# Reading a minibinder's edits against an acyltransferase

A phenylalanine sits among leucines, serines and charged side chains on a helical face of the target, an acyltransferase. Across it lies a 67-residue minibinder made of two helices and a connecting loop. Every structure and binding change here is a computational prediction, not an observation.

Target sequence: MKVAVIQMVSSTSLSSNLAQAADLLHQAALGGAELAVLPEYFCLMGQHDADKLGIAEPFGQGPLQQFLAETARAEGLWLVGGTIPLRADGADVATAPERVFNASLAFSPDGACMARYHKIHLFRFDNGTERYDESAVLEAGSEPVTFDLDSRDGHVWRIGMSVCYDMRFPELYRAYADAGVHLLLAPSAFTYTTGQAHWEVLLRARAIENLAFVAAAAQGGQHHNGRQTWGQAMLIDPWGQVLAQRAQQAGVVLTELDFELLTACRSRLPALAHRVL

Starting binder: MDEAEEKVRKHLEFYFALIKIFKSLPGDDSAEAPKKLLKMARKRAKSEGKYESSRRRRRRRRRRRRR

Predicted complex (target, then binder):
């Protein structure tokens, strides 16, 4: 299966970010991608944390979801839309009017929404010069989510969803190993400081310990809102090898993921079958 | 159907869908949406031309190296 992970330096402008995302997704499609993954908050790196509330959509409705569905259909891609701010469905507006999730949606090439993941582990960070508190604005999810992709390669890929800060919590990825996941997604907006120290080693560890591929889309550069993100969007095999990566700036990271390599790795080192916990 | 005609039709259908989407975005950028979409369309046409030419050059170079 050929997979693209998109790197962006999203701005404070929705229309500029959607136009750039459409262009990069078209480049991925021209490169022969079957699956493309956008980064966390691909649509908006806003000036204020509360800006996410102003663009939040109810599930199944709104221009951000329509953009993802129409682009997936037009390009013939499976599309994981990084994350968008998403309101709780079926919510009583009087009891939960402010419930907004950092949500990752998966779309089929038909434009159908196939999966919805709400980021479980919300980011908090304060080192005296940078401060981020996602829980001040957003609500945490509670459910691991997988979806199945029937690939042109003749295999059905089970794909586990995660977002950014989730990668610090190995128990989520271990639950995906129990579910038979072949590919772990990690669309992210890692801070420059912690990204430099932890990004690659965490992603490689998640691939190695679960004998799975990892696909990590990333925000990567100096943003108009003053934040700096790490980048290094990458694709990793079940042996922990970095197959492709991009240091900084917007672009497409594209490679072939070989399903038989996963089978061979799991046969050579059957550590998943040796688990006692 | 001509492959070039089909590509043009799909391209136009997608850009008409994007125009509707961009007009429905919250905030003040909606007035600039048509200009941004036109700029994206021009950039995409250039990118497609460069991509096809680059692929043809790489295929020709690989065939030479193997001979």
């Amino acid at each position: 299966m050929k997979v693209a992970v998109i790197q962006m330096v999203s701005s404070t402008s929705l229309s500029s970010n959607l136009a750039q995302a459409a262009d990069l997704l078209h480049q991925a499609a021209l490169g022969g991608a079957e699956l493309a993954v956008l980064p966390e908050y691909f649509c908006l790196m806003g000036q204020h944390d509360a800006d996410k509330l102003g663009i939040a959509e109810p599930f199944g409705q709104g221009p951000l979801q329509q953009f993802l569905a129409e682009t997936a259909r037009a390009e013939g891609l499976w599309l994981v839309g990084g994350t968008i701010p998403l309101r709780a469905d079926g919510a009583d507006v009087a009891t939960a009017p402010e419930r907004v999730f950092n949500a990752s949606l998966a779309f089929s090439p038909d434009g159908a929404c196939m999966a919805r993941y709400h980021k479980i582990h919300l980011f908090r960070f304060d080192n005296g010069t940078e401060r981020y508190d996602e829980s001040a604005v957003l609500e945490a999810g509670s459910e691991p989510v997988t979806f199945d992709l029937d690939s042109r390669d003749g295999h059905v890929w089970r794909i586990g969803m995660s977002v950014c800060y989730d990668m610090r919590f190995p128990e989520l990825y271990r639950a995906y190993a129990d579910a038979g996941v072949h590919l772990l997604l990690a669309p992210s907006a890692f801070t420059y400081t912690t990204g430099q120290a932890h990004w690659e080693v965490l992603l490689r560890a998640r691939a190695i310990e679960n004998l799975a591929f990892v696909a990590a889309a990333a925000q990567g550069g100096q943003h108009h809102n003053g934040r700096q993100t790490w980048g290094q969007a990458m694709l990793i095999d079940p042996w922990g090898q970095v197959l492709a990566q991009r240091a900084q700036q917007a672009g497409v990271v594209l490679t072939e993921l070989d399903f038989e390599l996963l089978t061979a790795c799991r046969s050579r080192l059957p550590a998943l079958a040796h688990r006692v916990l | 159907m001509d492959e070039a005609e089909e590509k043009v039709r799909k391209h136009l259908e997608f850009y008409f869908a994007l125009i509707k989407i961009f007009k429905s975005l919250p905030g003040d950028d909606s007035a600039e949406a048509p200009k941004k979409l036109l700029k994206m369309a021009r950039k995409r046409a250039k990118s497609e031309g460069k991509y096809e030419s680059s692929r043809r050059r790489r295929r020709r170079r690989r065939r030479r190296r193997r001979r």

Each round edits the working design, the best binder so far.

## Round 1

Which is predicted to bind more strongly, L18I+S24L+P26I+Y51F or the starting design?

The starting design, by far. Originally, binder L18 rests against target F67, binder S24 grazes target P63, and the loop's P26 meets target L14 and I55. Binder Y51 hydrogen-bonds to the backbone of target L30, which phenylalanine cannot do. Losing proline may also loosen the loop, but the variant cannot be placed reliably, so the cause is uncertain.

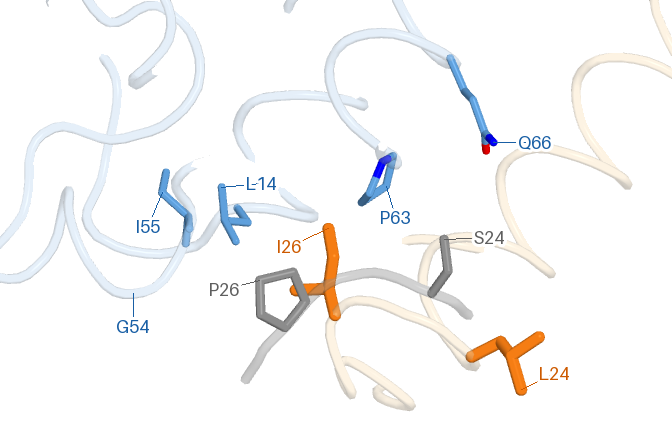
P26I and S24L near target L14, I55 and P63, with old side chains gray, new ones orange and target residues blue. These views use one predicted model apiece and draw its polar contacts as dashes; only those that persist from model to model count as bonds in the text.

## Round 2

Would F14L+D29P+R44H+E48R be expected to mature affinity?

No, predicted affinity falls sharply. Binder F14 covers target E70, T71 and A74, while binder D29 hydrogen-bonds to target S13 and S15. Binder R44 forms a salt bridge with target E75, and binder E48 bonds to target H26. The edits shrink a ring and disturb these polar pairings, though no dependable pose emerges to show which loss matters.

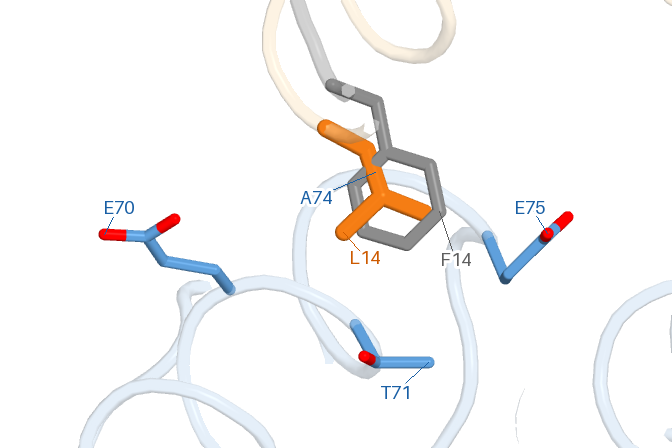
F14L beside target E70, T71 and A74.

## Round 3

Would L25H+K36T hurt the binder's modelled grip?

Yes, it weakens, and the binder docks differently. Loop residue L25 nestles among target L14, S15, L18 and P63, whereas histidine meets L14 and I55. In the second helix, threonine touches target A19 but gives up K36's hydrogen bonds to target S13, S15 and S16. A polar ring may suit the greasy patch poorly, though either edit could be responsible.

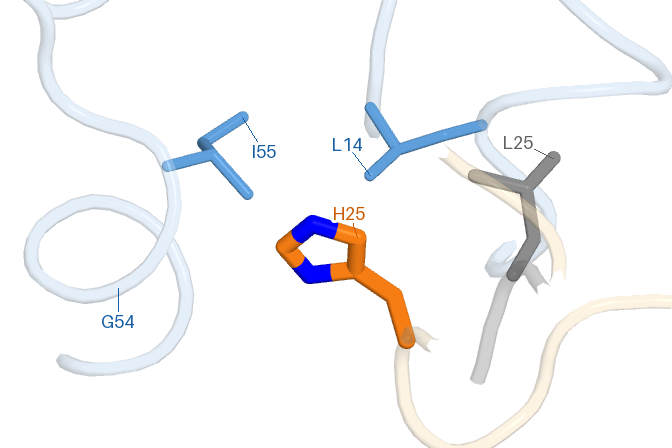
L25H near target L14, G54 and I55, with the old binder laid onto the new pose.

## Round 4

How does F14Y+K36N+S47H rank against the working design in predicted binding?

The variant appears stronger and becomes the working design. Binder Y14 keeps phenylalanine's contacts, and its hydroxyl allows a hydrogen bond to target T71. The shorter N36 bonds only to target S15, while leaning on S15 and S16. Binder H47 reaches where serine does not, bonding to target D23 and Q27 and touching H26. The new bonds plausibly help, but no edit is tested alone.

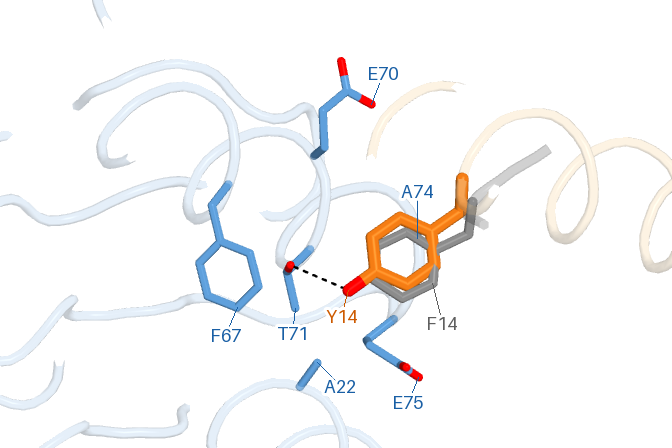
F14Y beside target F67, E70, T71 and A74.

## Round 5

Is M40L+E48D an affinity-maturing change in the model?

Yes, predicted affinity rises, and both edits carry forward. In the second helix, L40 keeps methionine's contacts with target A19 and A22 and adds D23. Binder D48 preserves the hydrogen bond to target H26. Both replacements are less flexible, so they may cost less to hold in place.

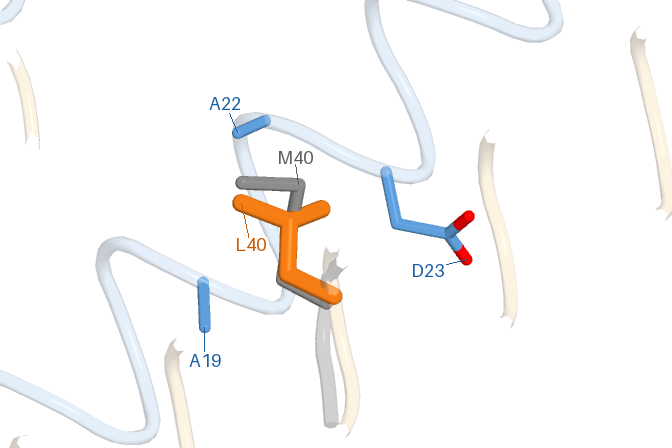
M40L against target A19, A22 and D23.

## Round 6

Is Y14N+D29P expected to loosen the binder's hold?

Yes, severely, and the variant finds no trustworthy docking position. Asparagine lacks the ring that binder Y14 spreads over target E70, T71 and A74. Proline cannot reproduce binder D29's hydrogen bonds to target S13, S15 and the backbone of L14 and S15. Either loss could explain the result.

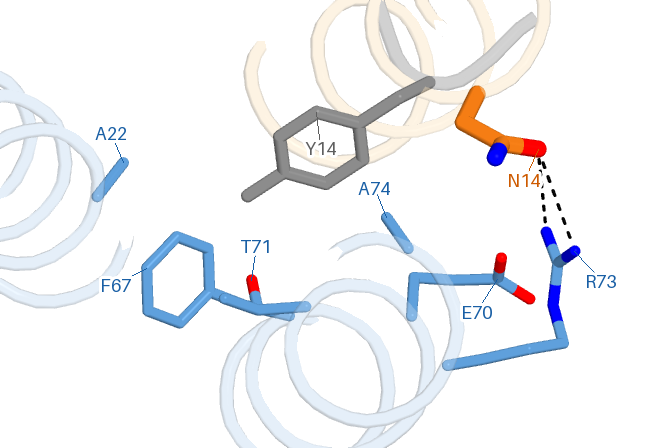
Y14N near target E70, T71 and A74.

## Round 7

Between Y14D+D29L and the working design, which should bind more strongly?

The working design is predicted to be far stronger, and the variant's placement is unresolved. Aspartate at binder position 14 removes the ring and could put negative charge near target E70. Leucine at binder position 29 avoids proline's backbone constraint, but its side chain offers no hydrogen bonds to the target's serines.

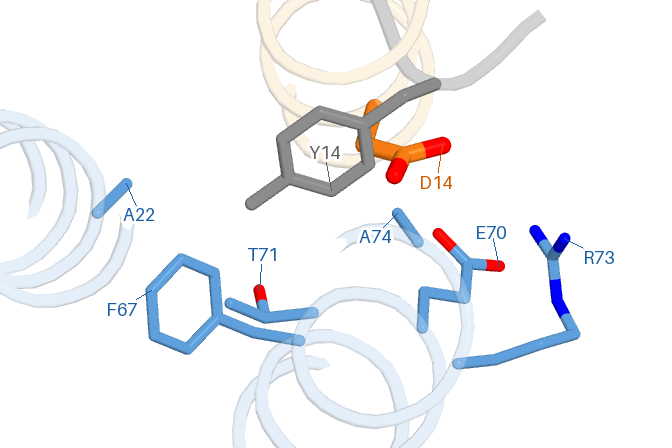
Y14D near target E70, T71 and A74.

## Round 8

Would L18V+F22L count as maturing the computed affinity?

No, it erodes it badly. Binder V18 still touches target F67, while L22 keeps target S15 and L18 but loses A19. Binder A17 and I21 leave target E70, and binder D29 loses its bond to the backbone of target S15. New contacts from binder D28, A33 and L37 do not compensate. The smaller side chains probably seat the first helix less well.

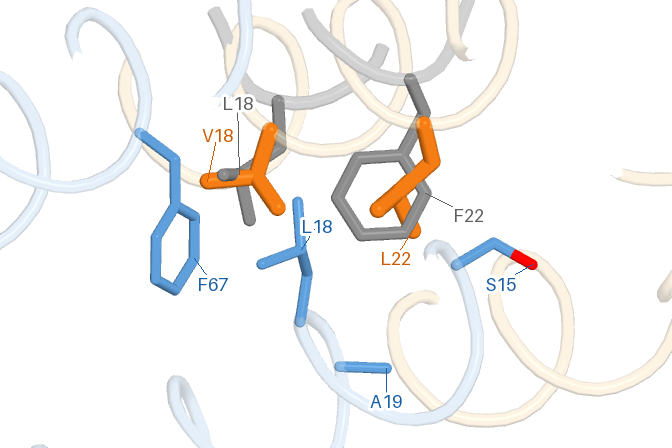
F22L and L18V facing target S15, L18, A19 and F67.

## Round 9

Would F22I+N36G damage the predicted grip?

Yes, greatly. Binder I22 reaches only target S15, losing L18 and A19, and glycine abandons N36's hold on target S15 and S16. Binder D28 and A33 move onto target S15, but D29 stops bonding to it, and binder I21 leaves target E70. Rounds 8 and 9 together suggest that binder position 22 prefers a broad ring, although neither isolates it.

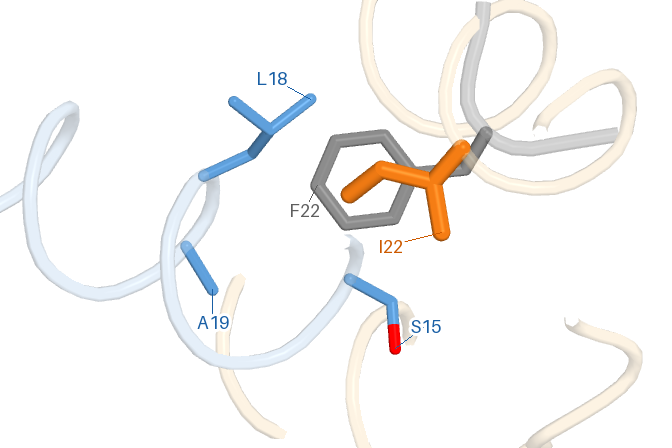
F22I beside target S15, L18 and A19.

## Round 10

Which does the model favor, I19A+R62G or the working design?

Neither; they look equivalent, so the working design stays. These binder positions, one in each helix, make no lasting contact with the target before or after, which may explain the tolerance. Binder D29 picks up a contact with target L14, to no evident benefit.

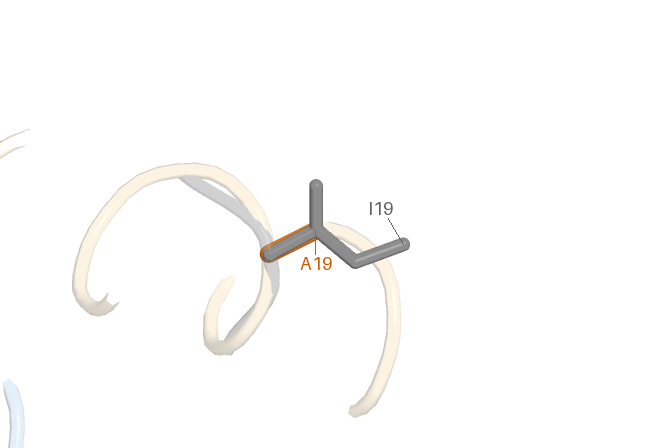
I19A, with no target residue close enough to be drawn.

## Round 11

Should Y14D+A17Y+D29Y+Y51D be expected to improve affinity?

No, predicted affinity drops steeply, and the pose shifts. Binder D14 and D51 lose touch with the target, while binder Y17 spreads from target E70 onto T71 and A74, the surface Y14 vacates. Binder Y29 trades aspartate's hydrogen bonds for contact with target L14, L44 and I55. Binder E32 gains a bond to target S13, but binder P26, L40 and H47 all lose contacts. The new rings apparently cannot replace the original arrangement.

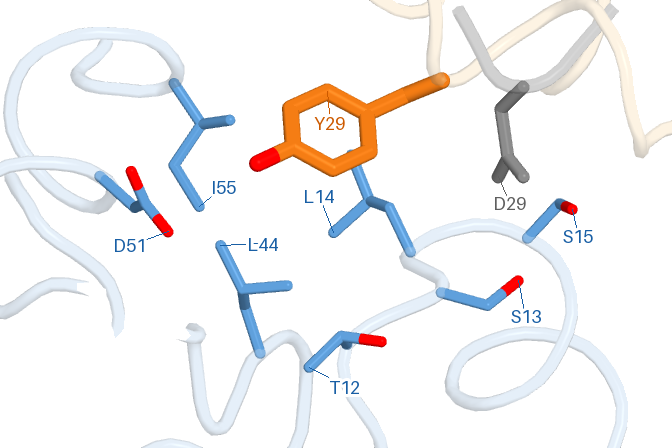
D29Y among target S13, L14, S15, L44 and I55.

## Round 12

Would E3D+K7R+Y15I+S24K weaken the modelled hold?

No, it strengthens it, and the variant becomes the working design. Binder K24 lies against target P63, which serine only grazes, and lysine's long hydrocarbon stem plausibly suits that ring. Binder R7 brushes target L30, while positions 3 and 15 stay off the interface. Binder Y14 gains target A22 as binder F22 loses target A19. The credit cannot be assigned to one edit.

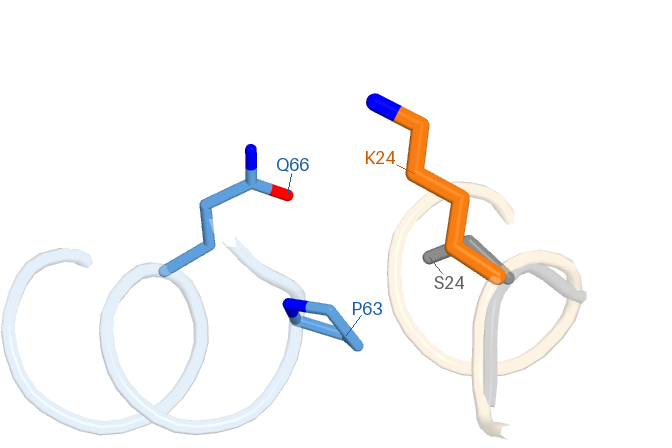
S24K beside target P63 and Q66.

## Round 13

How does K20E+A41Q compare with the working design in predicted strength?

The working design appears stronger. Neither binder position has a persistent target contact, before or after, yet binder Y14 slips off target A22. The contacts do not explain how these edits act.

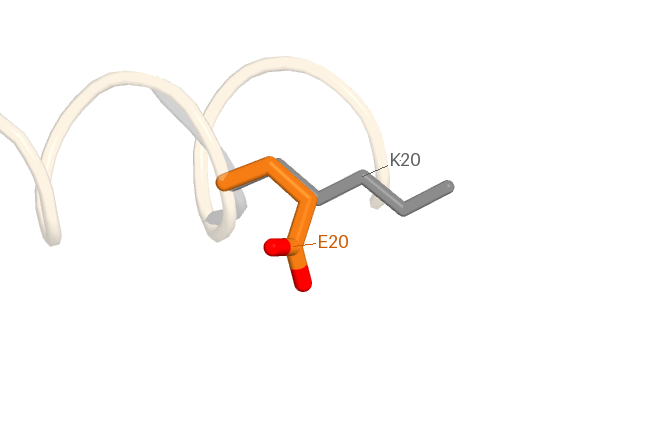
K20E, with no target residue near enough to be drawn.

## Round 14

Would R7E+I21S+N36Q+D48S mature the predicted affinity?

No, it falls heavily, and no reliable complex is modelled. Binder I21 spans target P63, Q66, F67 and E70, a surface that small, polar serine is unlikely to fill. The other edits lengthen the amide that bonds to target S15, remove the carboxylate that bonds to target H26, and reverse a charge near target L30. Their shares are unknown.

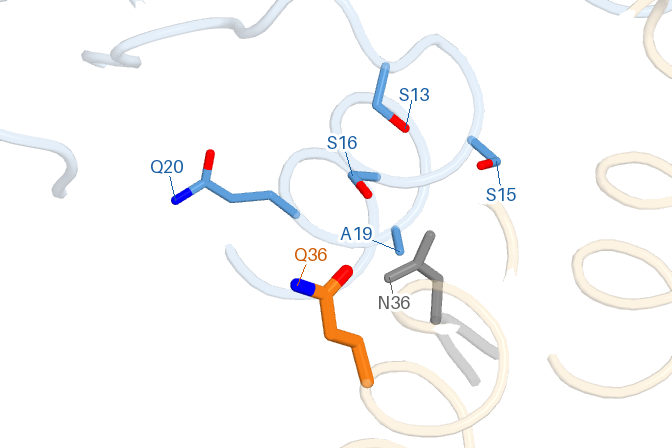
N36Q near target S13, S15 and S16.

## Round 15

Is D3E+N36P+R42E+R62G predicted to hurt the grip?

Yes, it weakens. Binder P36 still touches target S15 and S16 but loses asparagine's hydrogen bond, and proline may strain the second helix. The other edited positions remain off the interface. New bonds from binder K24 to target Q66, and from binder D29 to the backbone of target L14, do not make up the difference.

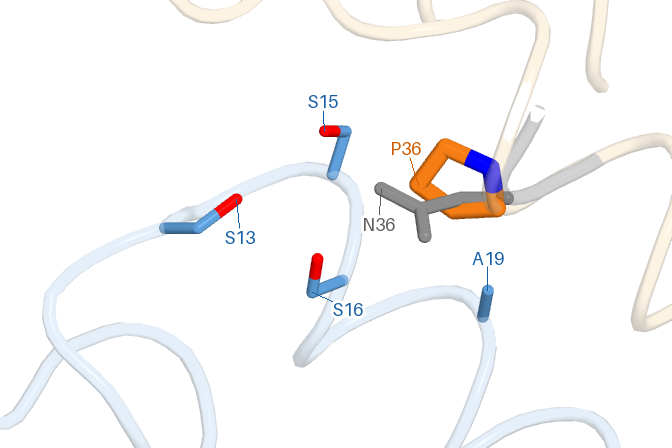
N36P beside target S15 and S16.

## What this target wants

The best design combines the edits of rounds 4, 5 and 12 and is predicted to bind far more strongly than the start, with a confidently modelled interface.

Final binder: MDDAEERVRKHLEYIFALIKIFKKLPGDDSAEAPKNLLKLARKRAKHDGKYESSRRRRRRRRRRRRR

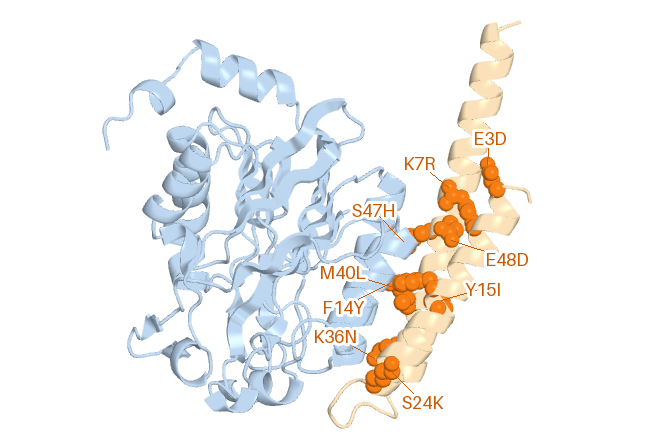
The whole final complex, with the target pale blue, the binder pale orange and side chains that differ from the start as orange spheres.

The predictions favor a hydrophobic core of binder L18, I21, F22, L25 and P26 over target L14, L18, I55, P63 and F67. Beside it, they favor tyrosine at binder position 14, bonding to target T71, and a long side chain at 24 against target P63.

At the target's serines, the preferred partners are binder D29 and N36, both short and able to hydrogen-bond. Further along the second helix, binder L40 covers target A19 and A22, and binder Y51 meets target L30. Between them, binder R44, H47 and D48 supply polar partners for target D23, H26, Q27 and E75.

Since every edit comes in company, these preferences are inferences. The predictions argue against shrinking the core's side chains or making them polar, removing the ring at binder position 14, and giving up the hydrogen bonds at 29 and 36.